Designing a minibinder for an HTH hxlR-type domain-containing protein

The target is an HTH hxlR-type domain-containing protein from Lactobacillaceae.

Target sequence: MVMRDLNMGTKAGLAVISDKWSALILLNLTGDYQGFMTLRESVRGIGTFKLLIKLATLTRLGLVADTSDYQYKLTLDGQYFQQVLLNLDGWGDRQLRQTTRLSLTNH

Starting binder: QELEVLLKLEEIAEEVLEEDEEDEDDEGGGDEDDIEQFRRFTKAFKKFAKKSGRFSDSADKLFRRFERQFRAALKQ

Computed backbone of the complex, before any changes:
């Protein structure tokens, strides 16, 4: 079988992780509720409007849960997705160390 | 329906965010940028709500909820 395009699930996942702000937000949330301002301070450079819009999208996708008092946490699905991001980072970090060792090492 | 209106809200908001990405300097940072982004978003979303007709009640409810969140966030 020749795959001519990505499966729809893969496209959906890539759309989320390719957005730097959405990925950063997911990496700075936990399974415990935290306030909007705490999250904004954790994501350096994000503005209030952008954070609210990104949170609305992540909530619609079922990755984030919110309260009427503007508290936010990862859902179980969001925690799974966060682990996907952490695994990607782990692979990338190993590649970067391997490349550094091959090109120029002082032992 | 409400999902379609939510998706349009997100689309409009993302367009506003993309418009401001060129201003990377701190001149436009902070609360003033947020307020201006919200104003542009409000104008564009209200145009959509008028054109949609059949979704105007859903659009109004969604906008008011978002507006309350935005204003509450600015007060913190």
């Amino acid at each position: 079988m020749v795959m001519r395009d990505l499966n729809m699930g893969t496209k959906a996942g890539l759309a989320v992780i390719s957005d730097k702000w959405s990925a950063l937000i997911l990496l700075n949330l936990t399974g415990d509720y935290q306030g909007f301002m705490t999250l904004r301070e954790s994501v350096r450079g994000i503005g209030t409007f952008k954070l609210l819009i990104k949170l609305a999208t992540l909530t619609r996708l079922g990755l984030v849960a919110d309260t009427s008092d503007y508290q936010y946490k990862l859902t179980l699905d969001g925690q799974y997705f966060q682990q996907v991001l952490l695994n990607l980072d782990g692979w990338g970090d190993r590649q970067l160390r391997q490349t550094t060792r091959l090109s120029l090492t002082n032992h | 329906q409400e999902l379609e209106v939510l998706l349009k809200l997100e689309e409009i908001a993302e367009e506003v965010l993309e418009e401001d990405e060129e201003d990377e300097d701190d001149e436009g940072g902070g609360d003033e940028d947020d307020i201006e982004q919200f104003r542009r978003f409000t104008k564009a979303f209200k145009k959509f709500a008028k054109k949609s007709g059949r979704f105007s009640d859903s659009a109004d409810k969604l906008f008011r909820r978002f507006e309350r969140q935005f204003r509450a966030a600015l007060k913190q």

Every structure and binding outcome here comes from computation rather than experimental measurement.

1. Suppose the starting binder has isoleucine in place of Leu6, leucine in place of Glu14 and glutamate in place of Gln37. Is it predicted to be a poorer binder? Yes, a poorer one. Ile6 only grazes the target's Arg60, where leucine packs, and Leu14 gives up a salt bridge to the target's Lys54. Position 37 still rests on the target's Phe49. Either loss could matter, and the starting binder remains the working design.

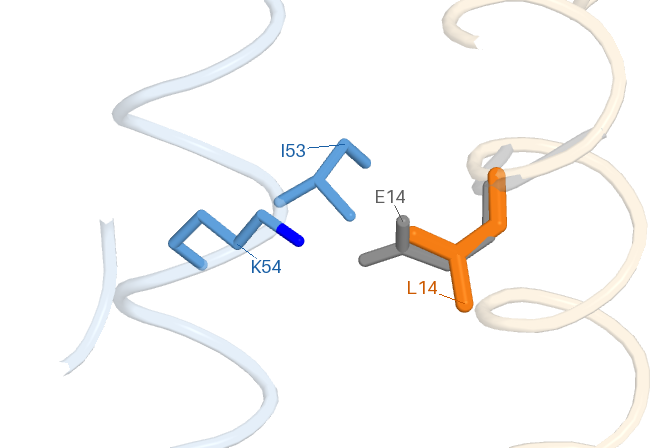
Leucine (orange) in place of the binder's Glu14 (gray), with the target's Ile53 and Lys54 in blue. The close-ups each come from a single predicted structure, whose polar contacts are dashed; some don't hold up in repeat predictions, and the text doesn't count them.

2. Is the predicted effect on affinity of tyrosine in place of Leu6 positive, negative or null? Negative. The binder's leucine, in helix 1, lies against the target's Arg60, while tyrosine hardly meets it. Arginine has a hydrocarbon stem that can support nonpolar packing, and leucine seems to fit there better than a bulky ring.

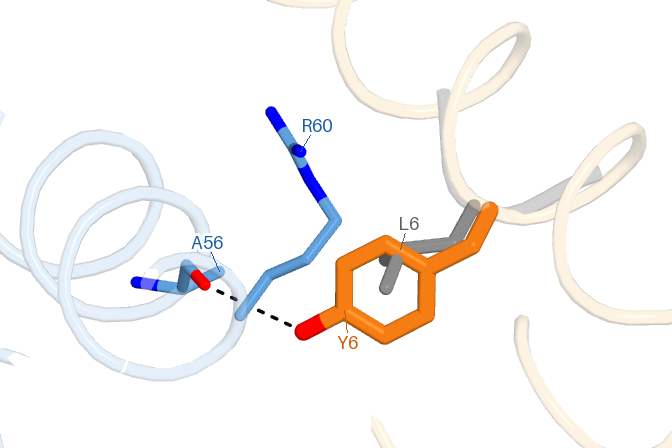
Tyrosine in place of Leu6, with the target's Ala56 and Arg60.

3. Does aspartate in place of Phe70 raise, lower or preserve predicted binding? It lowers it sharply. The binder's Phe70, in helix 3, sits against the target's Thr48, Phe49 and Leu52, and the variant cannot be placed reliably on the target. A short, charged side chain is probably a poor substitute for a ring covering this largely hydrophobic patch.

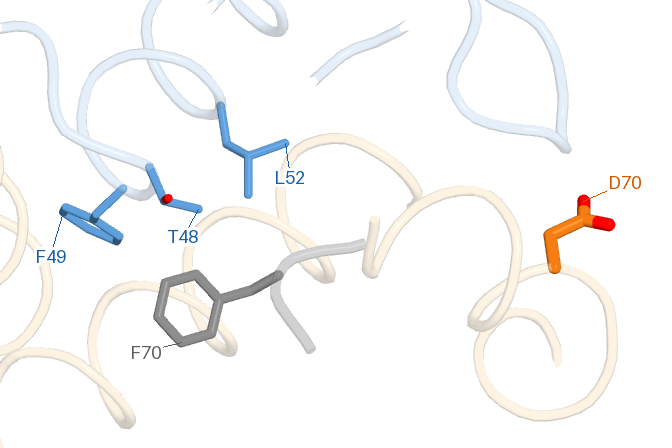
Aspartate in place of Phe70, overlaid on the earlier design's pose, with the target's Thr48, Phe49 and Leu52.

4. Suppose the binder carries alanine in place of Leu6, lysine in place of Phe66 and methionine in place of Leu74. Is weaker binding expected? Yes. Ala6 loses hold of the target's Arg60. Phe66 packs against the target's Phe49, Leu52 and Ile53, whereas lysine only brushes Leu52 and Ala56. Met74 makes fuller contact with the target's Thr48 than leucine does. The lost packing plausibly dominates, though this variant cannot separate the three mutations.

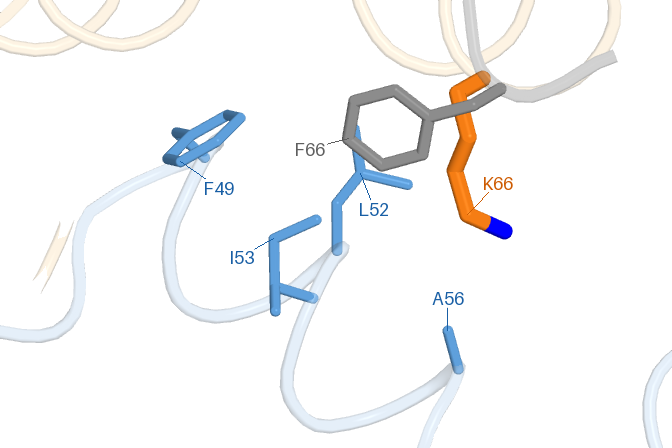
Lysine in place of Phe66, with the target's Phe49, Leu52, Ile53 and Ala56.

5. Is the effect of tryptophan in place of Glu14 on computed affinity positive, negative or null? Negative. The ring leans on the target's Lys54, but it cannot form the salt bridge that the binder's glutamate makes. Both variants that remove this charge fare worse, which suggests that Lys54 is better served by an acidic partner than a hydrophobic one.

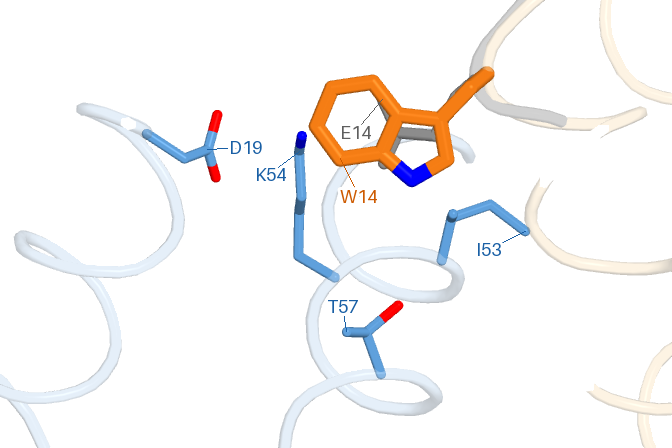
Tryptophan in place of Glu14, with the target's Asp19, Ile53, Lys54 and Thr57.

6. Do valine in place of Ala13, tryptophan in place of Asp34 and leucine in place of Arg68 raise, lower or preserve modelled binding? They lower it greatly, leaving no dependable bound structure. In the working design, Ala13 nestles against the target's Phe49 and Ile53, Asp34 hydrogen-bonds to the backbone of the target's Thr48 and Phe49 and to the Thr48 side chain, and Arg68 just skims the target's Tyr70. Losing those hydrogen bonds is a likely cause, but crowding at position 13 could also contribute.

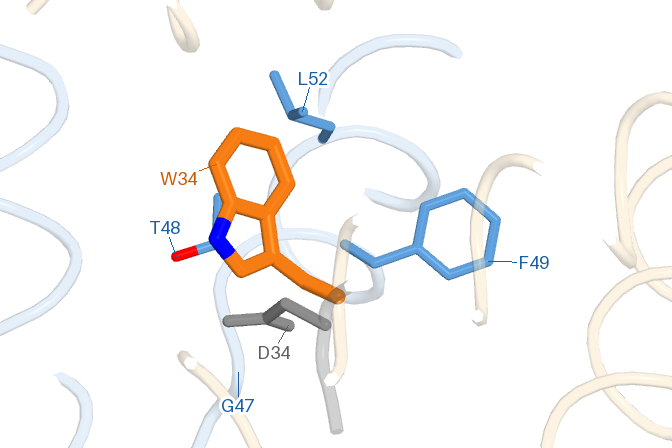
Tryptophan in place of Asp34, with the target's Gly47, Thr48, Phe49 and Leu52.

7. Suppose leucine stands in place of Ala73. Does the prediction show a poorer binder? No, a better one. From helix 3, the binder's alanine packs only against the target's Phe36, while leucine also reaches Leu52 and Tyr70. The longer side chain appears to fill hydrophobic space that alanine leaves open. Although the binder's Val16 loses contact with the target's Phe49, this variant becomes the working design.

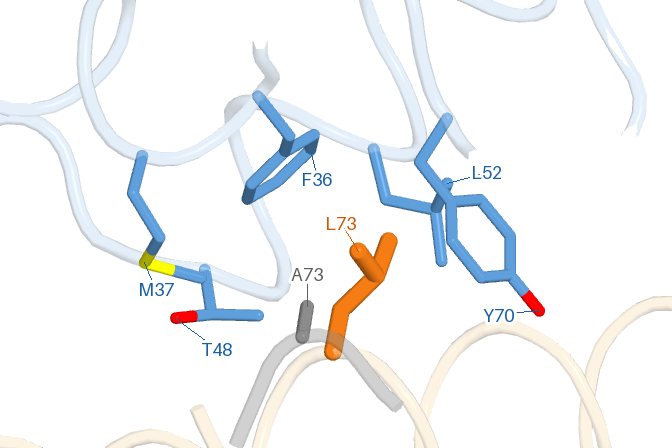
Leucine in place of Ala73, with the target's Phe36, Met37, Thr48, Leu52 and Tyr70.

8. Is the predicted effect on affinity of isoleucine in place of Leu17 positive, negative or null? Roughly null. Either side chain at this helix 1 position meets the target's Phe49, Lys50 and Ile53. The two are alike in size and hydrophobicity, and their different branching seems to matter little here. The working design keeps leucine.

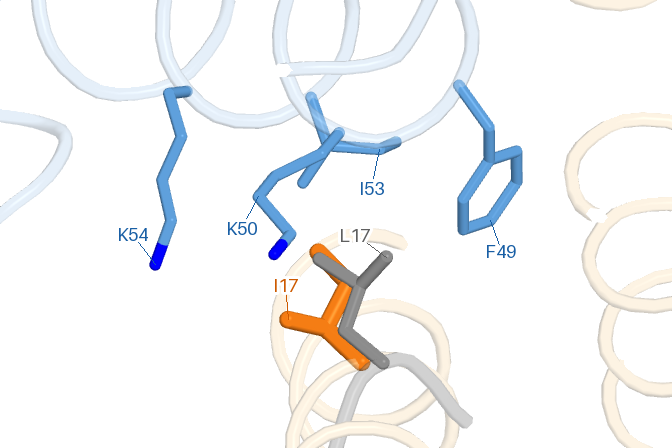
Isoleucine in place of Leu17, with the target's Phe49, Lys50, Ile53 and Lys54.

9. Do isoleucine in place of Leu17, methionine in place of Gln37 and leucine in place of Ser56 raise, lower or preserve expected binding? They more or less preserve it. The binder's position 17 keeps its partners, and position 56 has no lasting target contact either way. Methionine at 37, in helix 2, retains contact with the target's Phe49 and adds Lys50, but the set brings no clear gain and is not adopted.

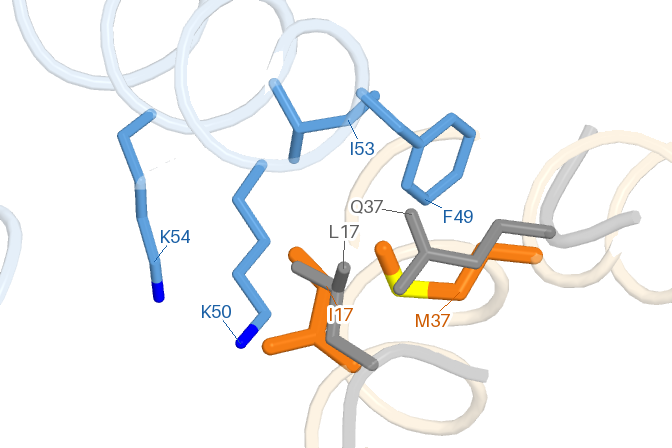
Isoleucine in place of Leu17 and methionine in place of Gln37, with the target's Phe49, Lys50, Ile53 and Lys54.

10. Suppose the binder has tyrosine in place of Phe66. Is it predicted to bind more poorly? Yes. Tyrosine settles against the target's Ala56 instead of Phe49, Leu52 and Ile53, and the binder's Ala13 also parts from the target's Phe49. The only chemical addition is a hydroxyl, which is presumably hard to bury among these nonpolar side chains. Phe66 stays.

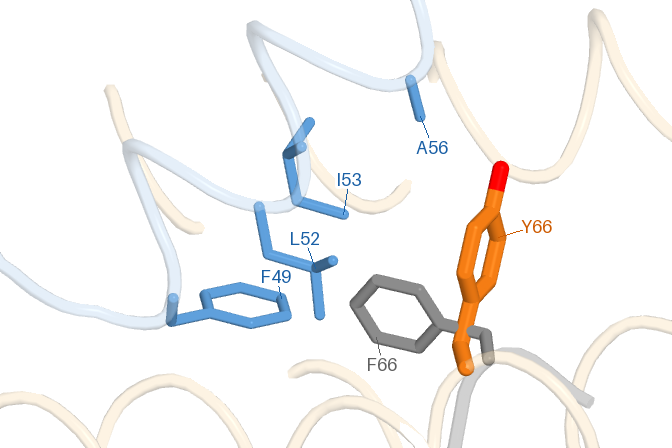
Tyrosine in place of Phe66, with the target's Phe49, Leu52, Ile53 and Ala56.

11. With isoleucine in place of Leu17, methionine in place of Gln37 and methionine in place of Leu74, is the effect on computed affinity positive, negative or null? Positive. The first two make the same contacts as in variant 9, and Met74 packs against the target's Thr48, which leucine scarcely reaches. The binder's Asp20 gains a salt bridge to the target's Lys50, and its Glu21 packs against that lysine, though its Glu14 now lies near the like-charged Asp19 of the target. Comparison with variant 9 points to Met74, but position 56 also differs, and Met74 does not rescue variant 4, so the credit stays with the combination. All three mutations enter the working design.

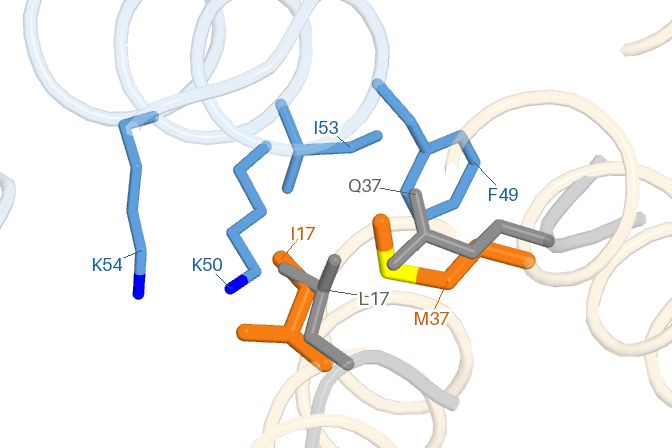
Isoleucine in place of Leu17 and methionine in place of Gln37, beside the target's Phe49, Lys50, Ile53 and Lys54.

12. Do proline in place of Glu10, tryptophan in place of the binder's Met37 and isoleucine in place of Phe38 raise, lower or preserve predicted binding? They lower it severely, and no trustworthy complex emerges. In the working design, Glu10 hydrogen-bonds to the target's Thr57 and forms a salt bridge with its Arg60, while positions 37 and 38 both touch the target's Phe49. Proline cannot make those polar bonds and tends to disrupt helices, but any of the three mutations may share the blame.

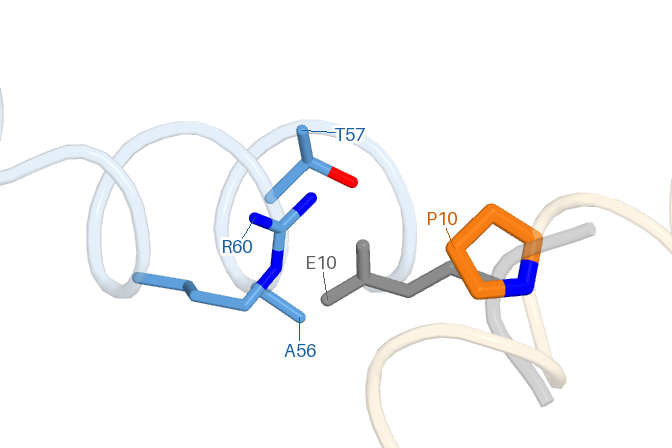
Proline in place of Glu10, overlaid on the earlier design's pose, with the target's Ala56, Thr57 and Arg60.

13. Suppose the only mutation is tryptophan in place of the binder's Met37. Is a poorer binder expected? Yes, a poorer one. Tryptophan still contacts the target's Phe49 and Lys50, but the binder shifts, perhaps to make room for the ring. Its Leu3 gains the target's Arg60 and Leu61, and its Leu6 gains the target's Ala56. Meanwhile its Leu7 and Glu10 come away from Arg60, breaking the salt bridge. The drop is smaller than in variant 12, suggesting that the other mutations there add to the damage.

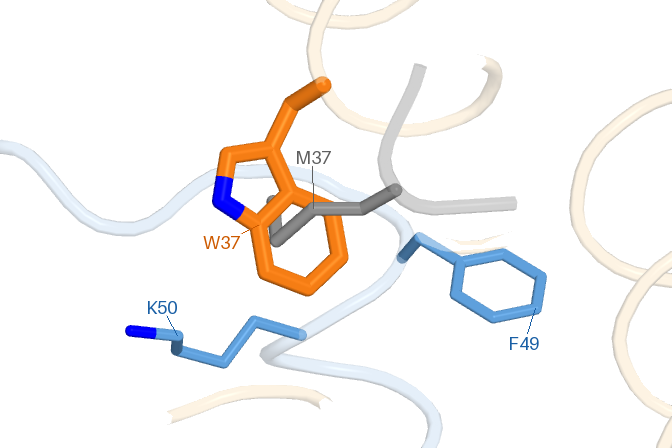
Tryptophan in place of the binder's Met37, with the target's Phe49 and Lys50.

14. Is the effect of serine in place of Gln1 on modelled affinity positive, negative or null? Essentially null. Neither residue at the binder's amino terminus engages the target consistently, and the working design is unchanged.

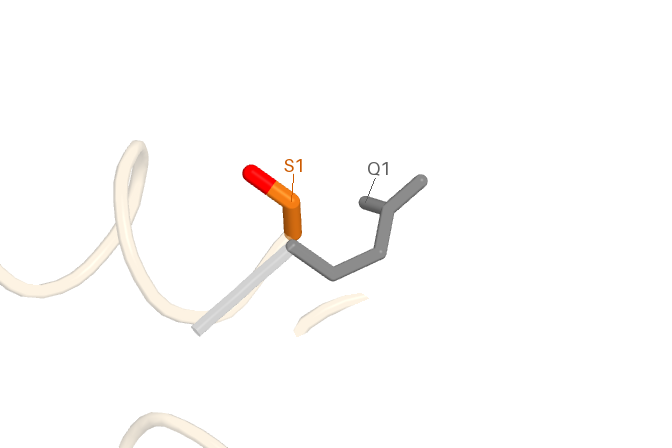
Serine in place of Gln1, with no target residue near enough to draw.

15. Does valine in place of Leu73 raise, lower or preserve predicted binding? It lowers it. In the working design, Leu73 contacts the target's Phe36, Met37, Leu52 and Tyr70, and valine keeps all but Met37. The binder's Asp20 and Met37 also let go of the target's Lys50, and the binder's Phe70 replaces its Gln69 against the target's Leu52. Since alanine also does worse than leucine, reach seems important here, and Leu73 stays.

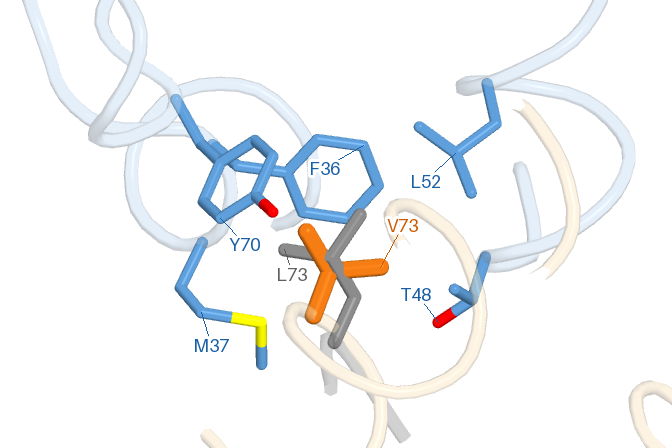
Valine in place of Leu73, with the target's Phe36, Met37, Thr48, Leu52 and Tyr70.

16. Suppose alanine stands in place of Glu27. Is the binder predicted to be poorer? No, about as good as before. This position lies in a binder loop and makes no sustained target contact with either side chain. The mutation is not kept.

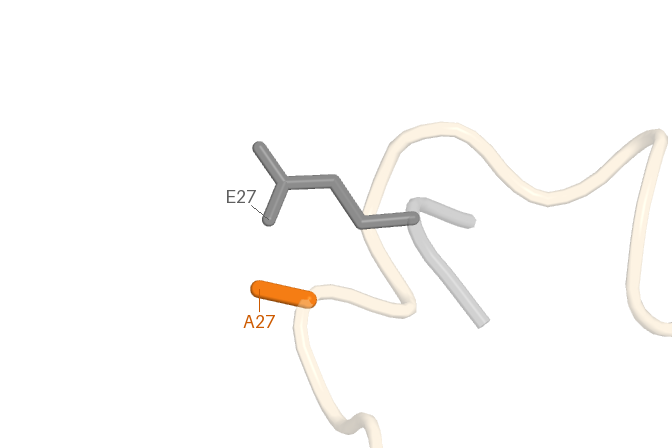
Alanine in place of Glu27, with the old binder overlaid on the new pose and no target residue near enough to draw.

The best design overall is variant 11, which is predicted to bind better than the starting binder and has a confidently modelled interface. It carries isoleucine in place of Leu17, methionine in place of Gln37, leucine in place of Ala73 and methionine in place of Leu74.

Final binder: QELEVLLKLEEIAEEVIEEDEEDEDDEGGGDEDDIEMFRRFTKAFKKFAKKSGRFSDSADKLFRRFERQFRALMKQ

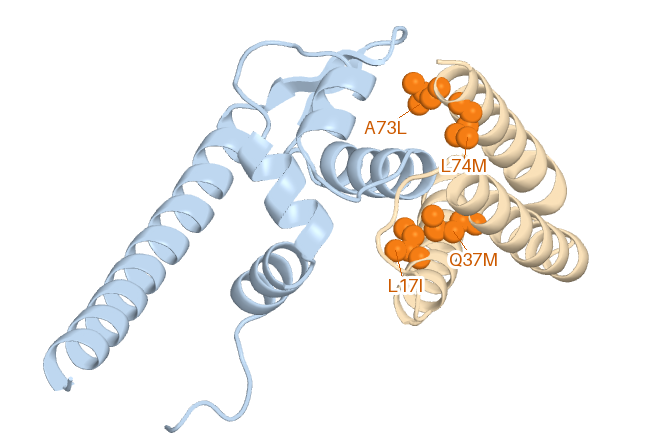
The final complex, with the target in pale blue, the binder in pale orange and side chains that differ from the start as orange spheres.

The predictions favor a binder that covers the target's Phe49, Leu52 and Ile53 with nonpolar side chains: phenylalanine at 66 and 70, supported by Ala13, Phe38, Phe41 and either leucine or isoleucine at 17. They favor leucine at 73, long enough to span the target's Phe36, Met37, Leu52 and Tyr70. Methionines at binder positions 37 and 74 do well in combination with Ile17.

Around this core, the favored design uses acidic side chains: Glu10 for the target's Thr57 and Arg60, Glu14 for its Lys54, Asp20 and Glu21 for its Lys50, and Asp34 for its backbone at Thr48 and Phe49. The binder's Leu6 is best left against the target's Arg60. The predictions argue against charge or a hydroxyl in the hydrophobic core, tryptophan at 14 or 37, and a shorter side chain at 73, while the mutations tried at binder positions 1 and 27, away from the interface, make little difference.